The starting design was a 125-residue nanobody modelled against MJA45_10760, a UPF0178 protein from Paenibacillaceae. The structures and binding outcomes described here are all computed predictions, with no experimental measurements behind them.

The target sequence, possibly one domain of the protein: MTNKVIVDADACPVKPEIVRTASAFGIEVWMVASFDHRLAPAEGVKVIQVDRSDQSVDLYIANRIGKGDILVTQDFGLATIGLAKQAVVLSNRGQVYTDRTINFLLENRHEQAKKRRGGKHTKGPRPFTDEDRQRFQQTLTKVLKVLQENLQV

The starting nanobody: QVQLVESGGGLVQAGGSLRLSCAASGRTSSLWLMGWFRQAPGKEREFVAAINWVDDGTYYADSVKGRFTISRDNAKNTVYLQMNSLKPEDTAVYYCAASNRVNADPDSVEGYNYWGQGTQVTVSS

A model of the two together, with the target as the first chain:
Amino acid sequence: MTNKVIVDADACPVKPEIVRTASAFGIEVWMVASFDHRLAPAEGVKVIQVDRSDQSVDLYIANRIGKGDILVTQDFGLATIGLAKQAVVLSNRGQVYTDRTINFLLENRHEQAKKRRGGKHTKGPRPFTDEDRQRFQQTLTKVLKVLQENLQV
Amino acid sequence: QVQLVESGGGLVQAGGSLRLSCAASGRTSSLWLMGWFRQAPGKEREFVAAINWVDDGTYYADSVKGRFTISRDNAKNTVYLQMNSLKPEDTAVYYCAASNRVNADPDSVEGYNYWGQGTQVTVSS
Repeated sequence: MTNKVIVDADACPVKPEIVRTASAFGIEVWMVASFDHRLAPAEGVKVIQVDRSDQSVDLYIANRIGKGDILVTQDFGLATIGLAKQAVVLSNRGQVYTDRTINFLLENRHEQAKKRRGGKHTKGPRPFTDEDRQRFQQTLTKVLKVLQENLQV
Repeated sequence: QVQLVESGGGLVQAGGSLRLSCAASGRTSSLWLMGWFRQAPGKEREFVAAINWVDDGTYYADSVKGRFTISRDNAKNTVYLQMNSLKPEDTAVYYCAASNRVNADPDSVEGYNYWGQGTQVTVSS
């Protein structure tokens, strides 16, 4: 069983926190990015660049993620796939996704898209803060501790 | 092994308050969820509240939202249930529960694999 952190790396603001935390646990990081994003190689970091098609990132990750892995994403469809594969799925802000939270967020996404098609302005996400970075790092650390305690052979 | 010990139950008048405590011991570093269930005589055990041990997310049954608050003290591995505005229908044995199952559903009895012995809460009219 291979423990790894898979990152939907386009627009992920916590890449440094992921790399530092995973390194402290000896866990490999897979950064999956579109060709529009350049990621520098680093020790313990595997960079995977994929085409921008709607399903390329999802398909790559779905075929390689499993129980004991961690997925970091803001994409609700990908988060659903990660949960079905029994991975732990985290937002960029350090929240653990569940089926309940994904269903709520998908309903909100549909309502916002409906408003935009009707010509209405909706608010974007709040700015990403240093407190968000600290929360993410704390959550990832706790997840890694729980996984090592429960899955280590 | 995780052991759970509840305390703080008792008799209280309607409209009153109680605080329940649940101290966890043993392999507490592996916990994913801790929470509270309750069982009135002749009824099924029902969800009350839970806290995710990883991201501190909280969950409440609709019947207790706004009246009950779950919290934790990480230094003591203790979970608290503050129960305010108590009603006679809150009368039950309250059980502390914990889960080491990653991604366990917080409001399902089947998601919890450690249970305390329970503490009686009685709310008089």

Residues are numbered sequentially along each chain, not by an antibody scheme. All three binding loops reached the target. In CDR1, Arg27 and Ser30 met the target's helical Glu149 and Asn150, while Trp32 lay across target Val88 and Val96. In CDR2, Val54 rested against target Lys142, and Asp55 hydrogen-bonded to the backbone of target Val96. In CDR3, Val102 touched target Leu147, Asn100 and Asn103 made hydrogen bonds, and Asp107 formed a salt bridge with target Arg100. Each mutant was compared with the parent, the best design up to that point.

## Mutant 1: Val102Phe

With Val102Phe, predicted affinity fell far below the parent's. The CDR3 valine had nestled against target Leu147, whereas the mutant could not be placed on the target with confidence. Both side chains are hydrophobic, so the ring's size or shape was the likely difficulty.

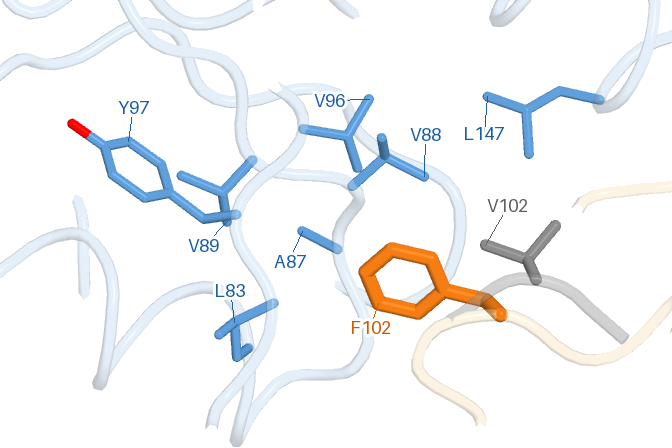
Val102Phe near target Val88 and Leu147, with the old side chain gray, the new one orange and target residues blue. Dashes in these pictures mark polar contacts in a single prediction; the discussion ignores those that don't recur across predictions.

## Mutant 2: Ser30Ala

The Ser30Ala mutant's predicted grip was about as tight as before. Alanine kept the CDR1 contact with target Glu149, although the backbone hydrogen bond to target Asn150 disappeared. Neither that bond nor the serine hydroxyl seemed essential.

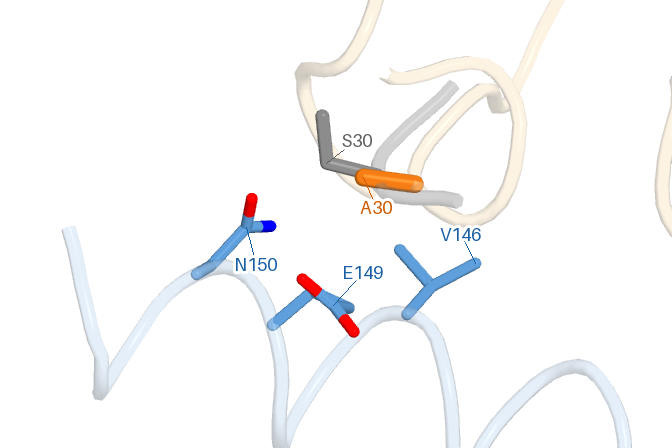
Ser30Ala beside target Val146, Glu149 and Asn150.

## Mutant 3: Ser29Ile and Trp32Met

Together, Ser29Ile and Trp32Met were predicted to make the nanobody bind worse. Ser29 had only grazed the target, but Trp32 had covered target Val88 and Val96, and neither new CDR1 side chain held a lasting contact. The nanobody shifted, gaining contacts with target Lys142, Val146 and Asn150 while Asp55 let go of target Val96. Losing the broad ring is a plausible cause, though the replacements were not separated.

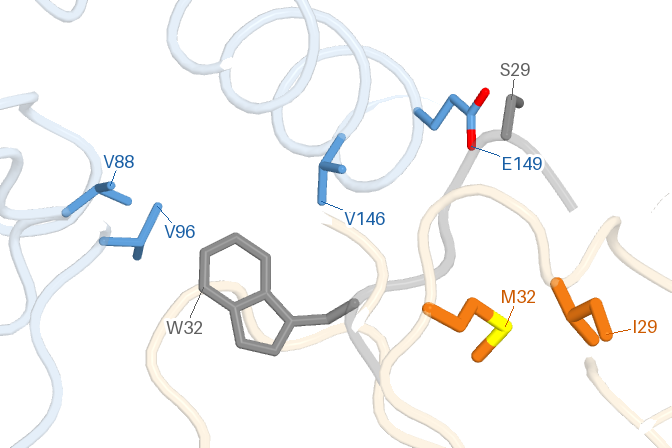
Trp32Met and Ser29Ile with target Val88, Val96, Val146 and Glu149.

## Mutant 4: Asp55Gly

Asp55Gly appeared to impair binding severely in the model. Glycine has no side chain to lean on target Val96 or bond to its backbone, and it kept no stable contact. The nanobody moved, with Trp32 leaving target Val88 for Lys142, which suggests that the aspartate had helped anchor CDR2.

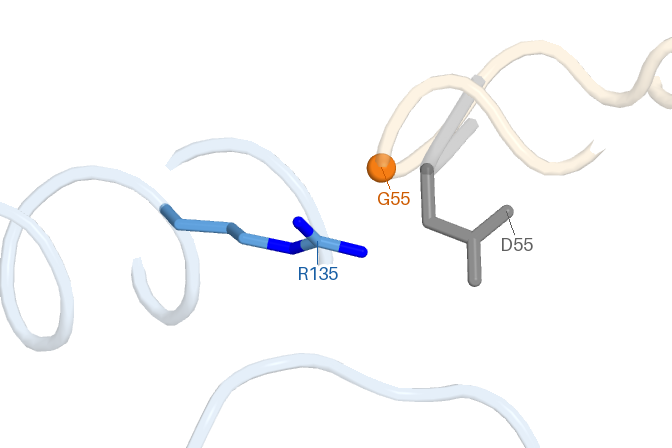
Asp55Gly near target Arg135, with the old binder laid onto the new pose.

## Mutant 5: Ser29Lys and Asp107Glu

The computed outcome for Ser29Lys with Asp107Glu was positive for binding. In CDR1, Lys29 lay against target Glu149, which serine had only brushed. In CDR3, the longer Glu107 kept the salt bridge to target Arg100 and also packed against it, while the binder's Asp105 gained a bridge to the same arginine. Both replacements put a longer side chain beside an opposite charge, and either could explain the gain. This mutant became the parent.

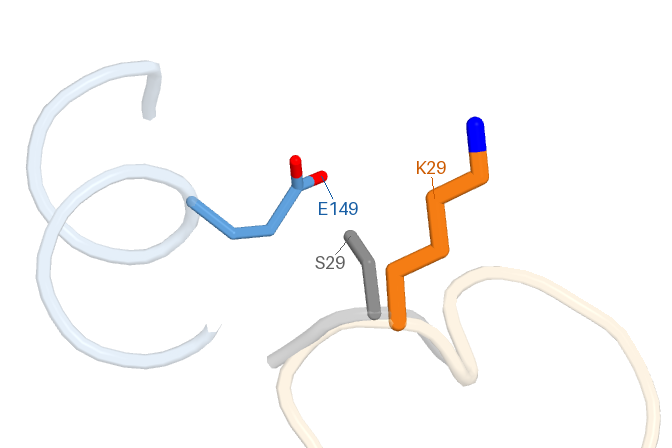
Ser29Lys beside target Glu149.

## Mutant 6: Trp32Val and Asp55Asn

Predicted affinity dropped sharply with Trp32Val and Asp55Asn. In the parent, Trp32 spanned target Val88, Val96 and Val143, and Asp55 held the backbone of target Val96. The mutant yielded no reliable placement. Valine offers much less surface and asparagine lacks the charge, but their effects could not be told apart.

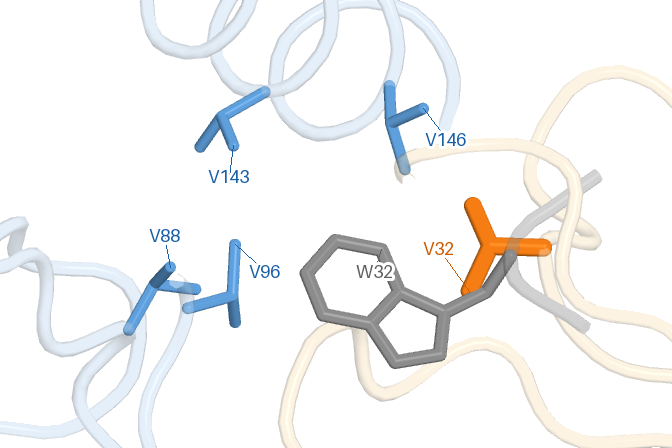
Trp32Val with target Val88, Val96, Val143 and Val146.

## Mutant 7: Val102Phe

On the current parent, Val102Phe gave a far looser predicted grip. This time the ring could be placed, and it sat against target Gln86, Ala87 and Val88 instead of Leu147. New contacts from the binder's Trp32 and Val54 did not compensate. The ring probably could not fit where valine had.

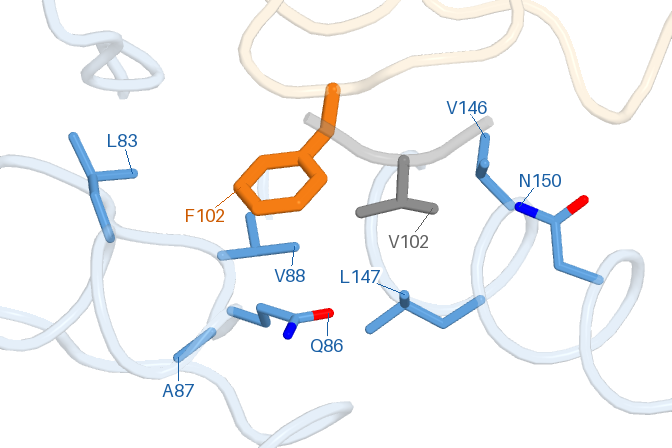
Val102Phe among target Gln86, Ala87, Val88 and Leu147.

## Mutant 8: Asn103Thr

Asn103Thr was expected to make the nanobody bind much worse. The CDR3 asparagine had hydrogen-bonded to the backbone of target Ala87, while threonine merely rested against target Gln86. The shorter, branched side chain probably could not reach that backbone, and extra hydrophobic contacts from the binder's Trp32 and Val102 were no substitute.

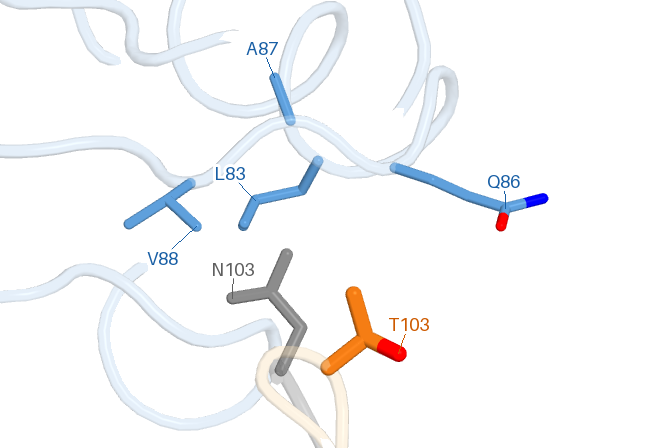
Asn103Thr near target Gln86, Ala87 and Val88.

## Mutant 9: Asn52Leu

Asn52Leu appeared to improve modelled binding. The CDR2 asparagine had hardly reached target Val96, but leucine packed against it, and the binder's Tyr59 gained a contact with target Thr101. Exchanging a polar amide for a similarly sized hydrocarbon likely suited the nonpolar valine. Leu52 was carried forward in the new parent.

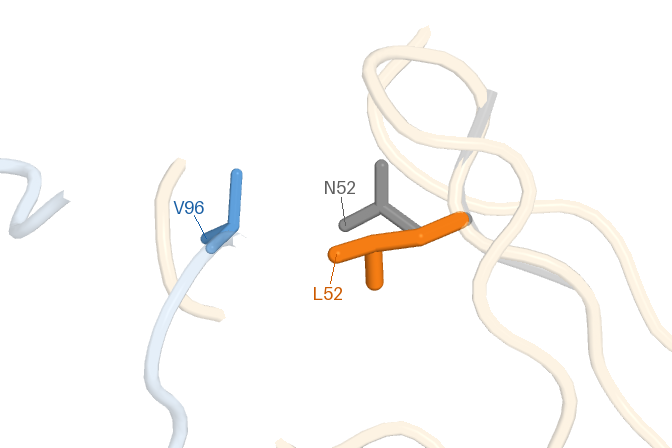
Asn52Leu beside target Val96.

## Mutant 10: Leu33Phe

For Leu33Phe, the computed result was negative for binding. Neither residue at this CDR1 position made a persistent target contact, but the neighbouring Trp32 left target Val96 and met Val143 and Val146. The larger ring may have acted indirectly, by repositioning the tryptophan.

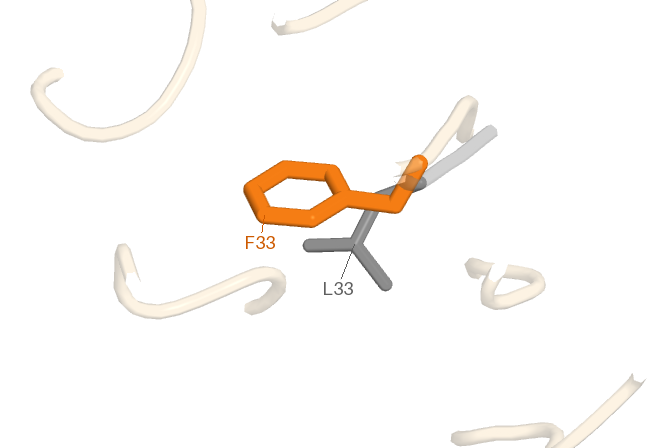
Leu33Phe, with no target residue close enough to be drawn.

## Mutant 11: Lys29Val and Ser30Asp

Lys29Val with Ser30Asp left predicted affinity greatly diminished. Val29 still touched target Glu149, and Asp30 only skimmed the target helix, as serine had in this parent, so the contacts alone do not explain the loss. Charge might, since the pair removed a positive group and added a negative one beside the target's glutamate.

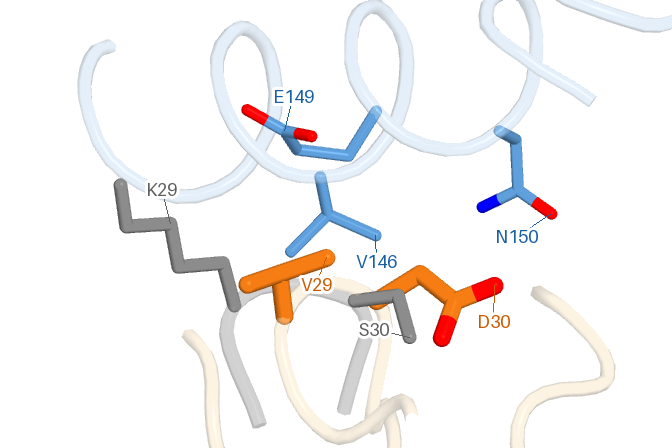
Ser30Asp and Lys29Val with target Val146, Glu149 and Asn150.

## Mutant 12: Arg27Lys and Val54Ile

The mutant carrying Arg27Lys and Val54Ile had a much looser predicted hold. Lys27 lost the arginine's hydrogen bond to the backbone of target Glu149, and the binder's Lys29 came away from that residue too. Ile54 kept target Lys142 but traded Val143 for Val96 and Val146. A weakened CDR1 attachment, crowding in CDR2, or both could have been responsible.

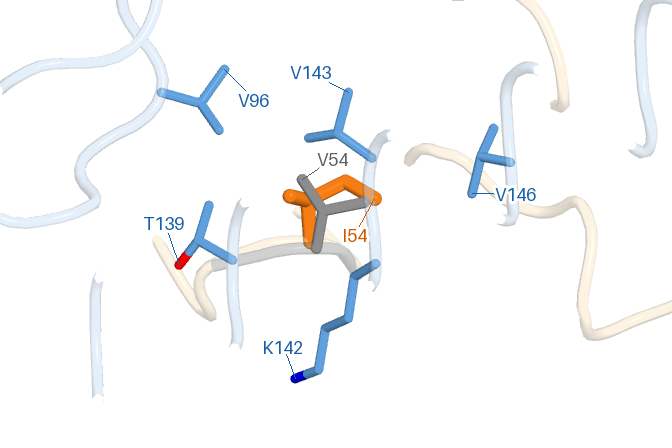
Val54Ile among target Val96, Lys142, Val143 and Val146.

## Mutant 13: Trp53Thr

Trp53Thr was predicted to make the nanobody bind better. The CDR2 tryptophan had only grazed target Lys142, and threonine made similarly faint contact with target Lys142 and Val146. These contacts explain little, but the binder's Ser30 regained its backbone hydrogen bond to target Asn150. Removing a bulky, little-used ring perhaps let the loops settle. This mutant became the parent.

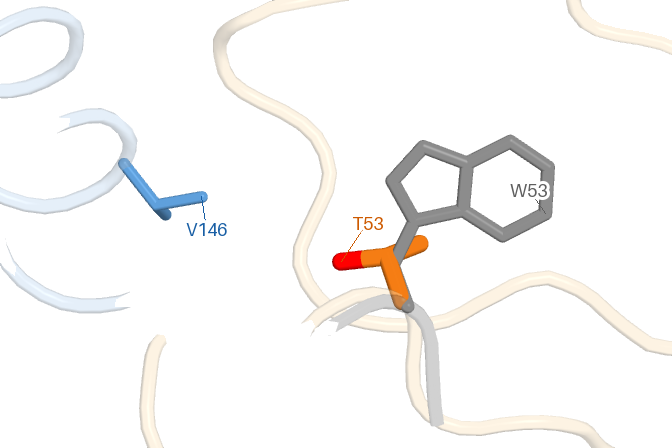
Trp53Thr near target Val146.

## Mutant 14: Tyr59Trp and Asp105Glu

Tyr59Trp with Asp105Glu appeared to impair predicted binding. In CDR2, the larger ring touched target Thr98 and Arg100 instead of Thr101. In CDR3, Glu105 lost the salt bridge to target Arg100 and lay near target Asp99, a like charge. That exchange looks unfavorable, although the tryptophan may also have contributed.

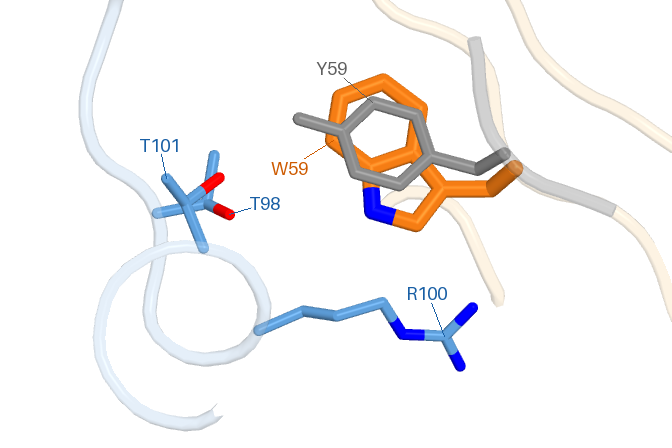
Tyr59Trp with target Thr98, Arg100 and Thr101.

## Mutant 15: Val54Arg

The computed outcome for Val54Arg was strongly negative for binding. The CDR2 valine had fitted against target Lys142 and Val143, and with arginine the model found no dependable arrangement of the complex. A long, positive side chain probably suited neither the hydrophobic surface nor the adjacent lysine.

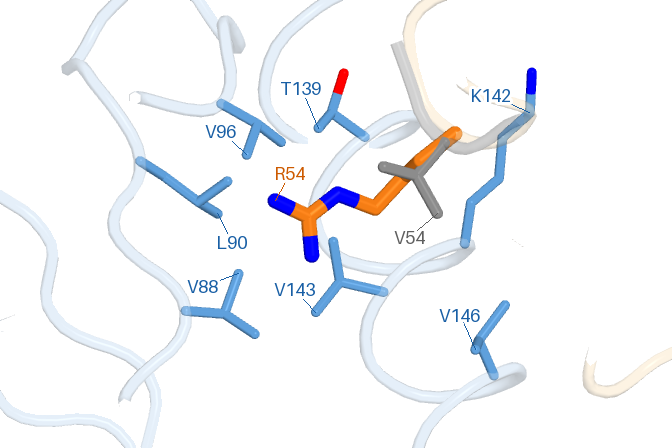
Val54Arg near target Val96, Lys142 and Val143, with the mutant laid onto the earlier design's pose.

## Mutant 16: Asn100Ser

With Asn100Ser, predicted affinity was about the same as the parent's. The CDR3 backbone hydrogen bond to target Asn150 gave way to a faint contact, while the binder's Pro106 came against target Arg100. Either the bond mattered little or the new contact offset it, and the parent was kept.

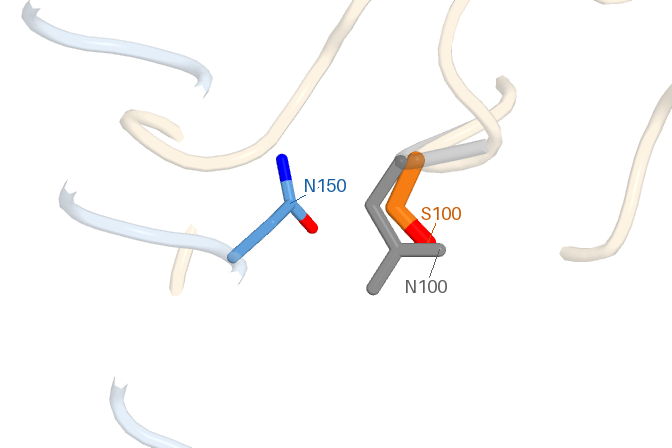
Asn100Ser beside target Asn150.

## Mutant 17: Asn100Asp

The Asn100Asp mutant's predicted grip was neither appreciably tighter nor looser. Aspartate also lost the backbone bond to target Asn150, this time with no gain elsewhere. That favors the view that this bond contributed little.

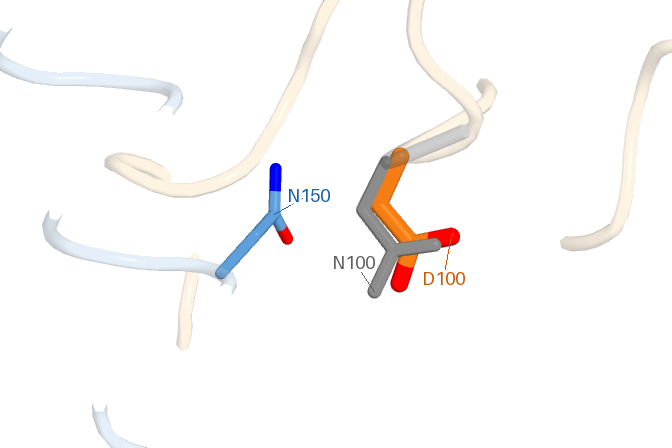
Asn100Asp beside target Asn150.

## Mutant 18: Trp32Phe

Trp32Phe was expected to make the nanobody bind worse. The smaller CDR1 ring kept target Val88 but exchanged Val96 for Val146, and the binder's Val102 moved from target Leu147 to Val88. New hydrogen bonds from the binder's Tyr59 and Asn100 did not make up the difference. Tryptophan's breadth seemed to matter, beyond simply being aromatic.

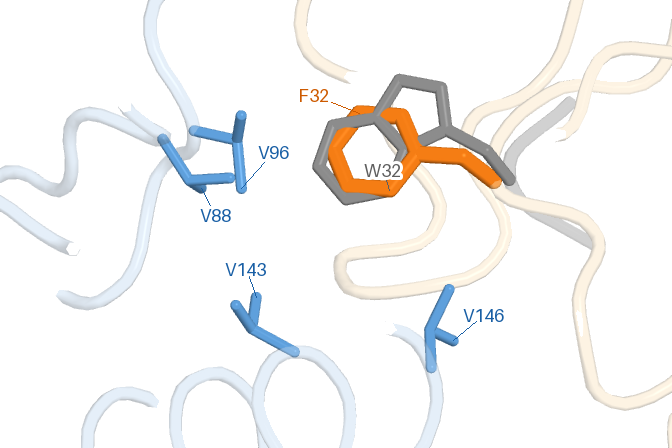
Trp32Phe among target Val88, Val96, Val143 and Val146.

## The resulting design

The best design was mutant 13, carrying Ser29Lys, Asn52Leu, Trp53Thr and Asp107Glu. Its interface was modelled with confidence, and it was predicted to bind far better than the starting nanobody.

Its sequence: QVQLVESGGGLVQAGGSLRLSCAASGRTKSLWLMGWFRQAPGKEREFVAAILTVDDGTYYADSVKGRFTISRDNAKNTVYLQMNSLKPEDTAVYYCAASNRVNADPESVEGYNYWGQGTQVTVSS

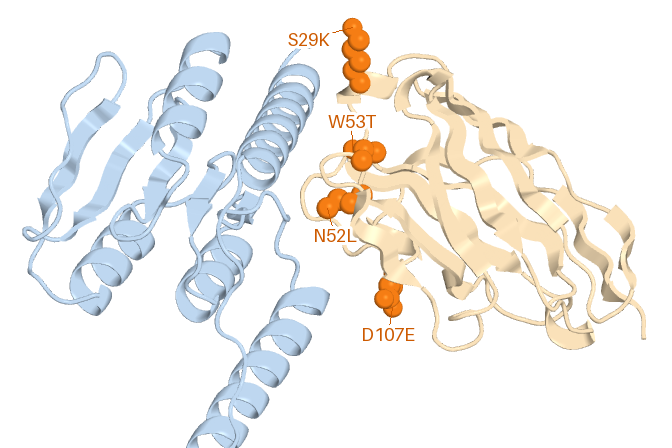
The whole final complex, with the target pale blue, the binder pale orange and side chains that differ from the start as orange spheres.

The predictions favor a closely fitted hydrophobic core on the binder: broad Trp32 across target Val88 and Val96, Leu52 against target Val96, and compact valines at 54 and 102 against target Val143 and Leu147, respectively. Around it, they favor side chains that bond to the target's backbone, with Asp55 reaching Val96, Asn103 reaching Ala87 and Arg27 reaching Glu149. They also favor complementary charges, with Arg27 and Lys29 near target Glu149, and Asp105 and Glu107 at target Arg100, though these positions were changed only in pairs.

Binder position 53 did better with threonine than tryptophan, position 100 accepted serine or aspartate, and position 30 accepted alanine. The predictions argue against a smaller side chain at 32, phenylalanine at 33 or 102, arginine at 54, loss of the backbone bonds from 55 or 103 and, more tentatively, negative charge near target Glu149 or Asp99.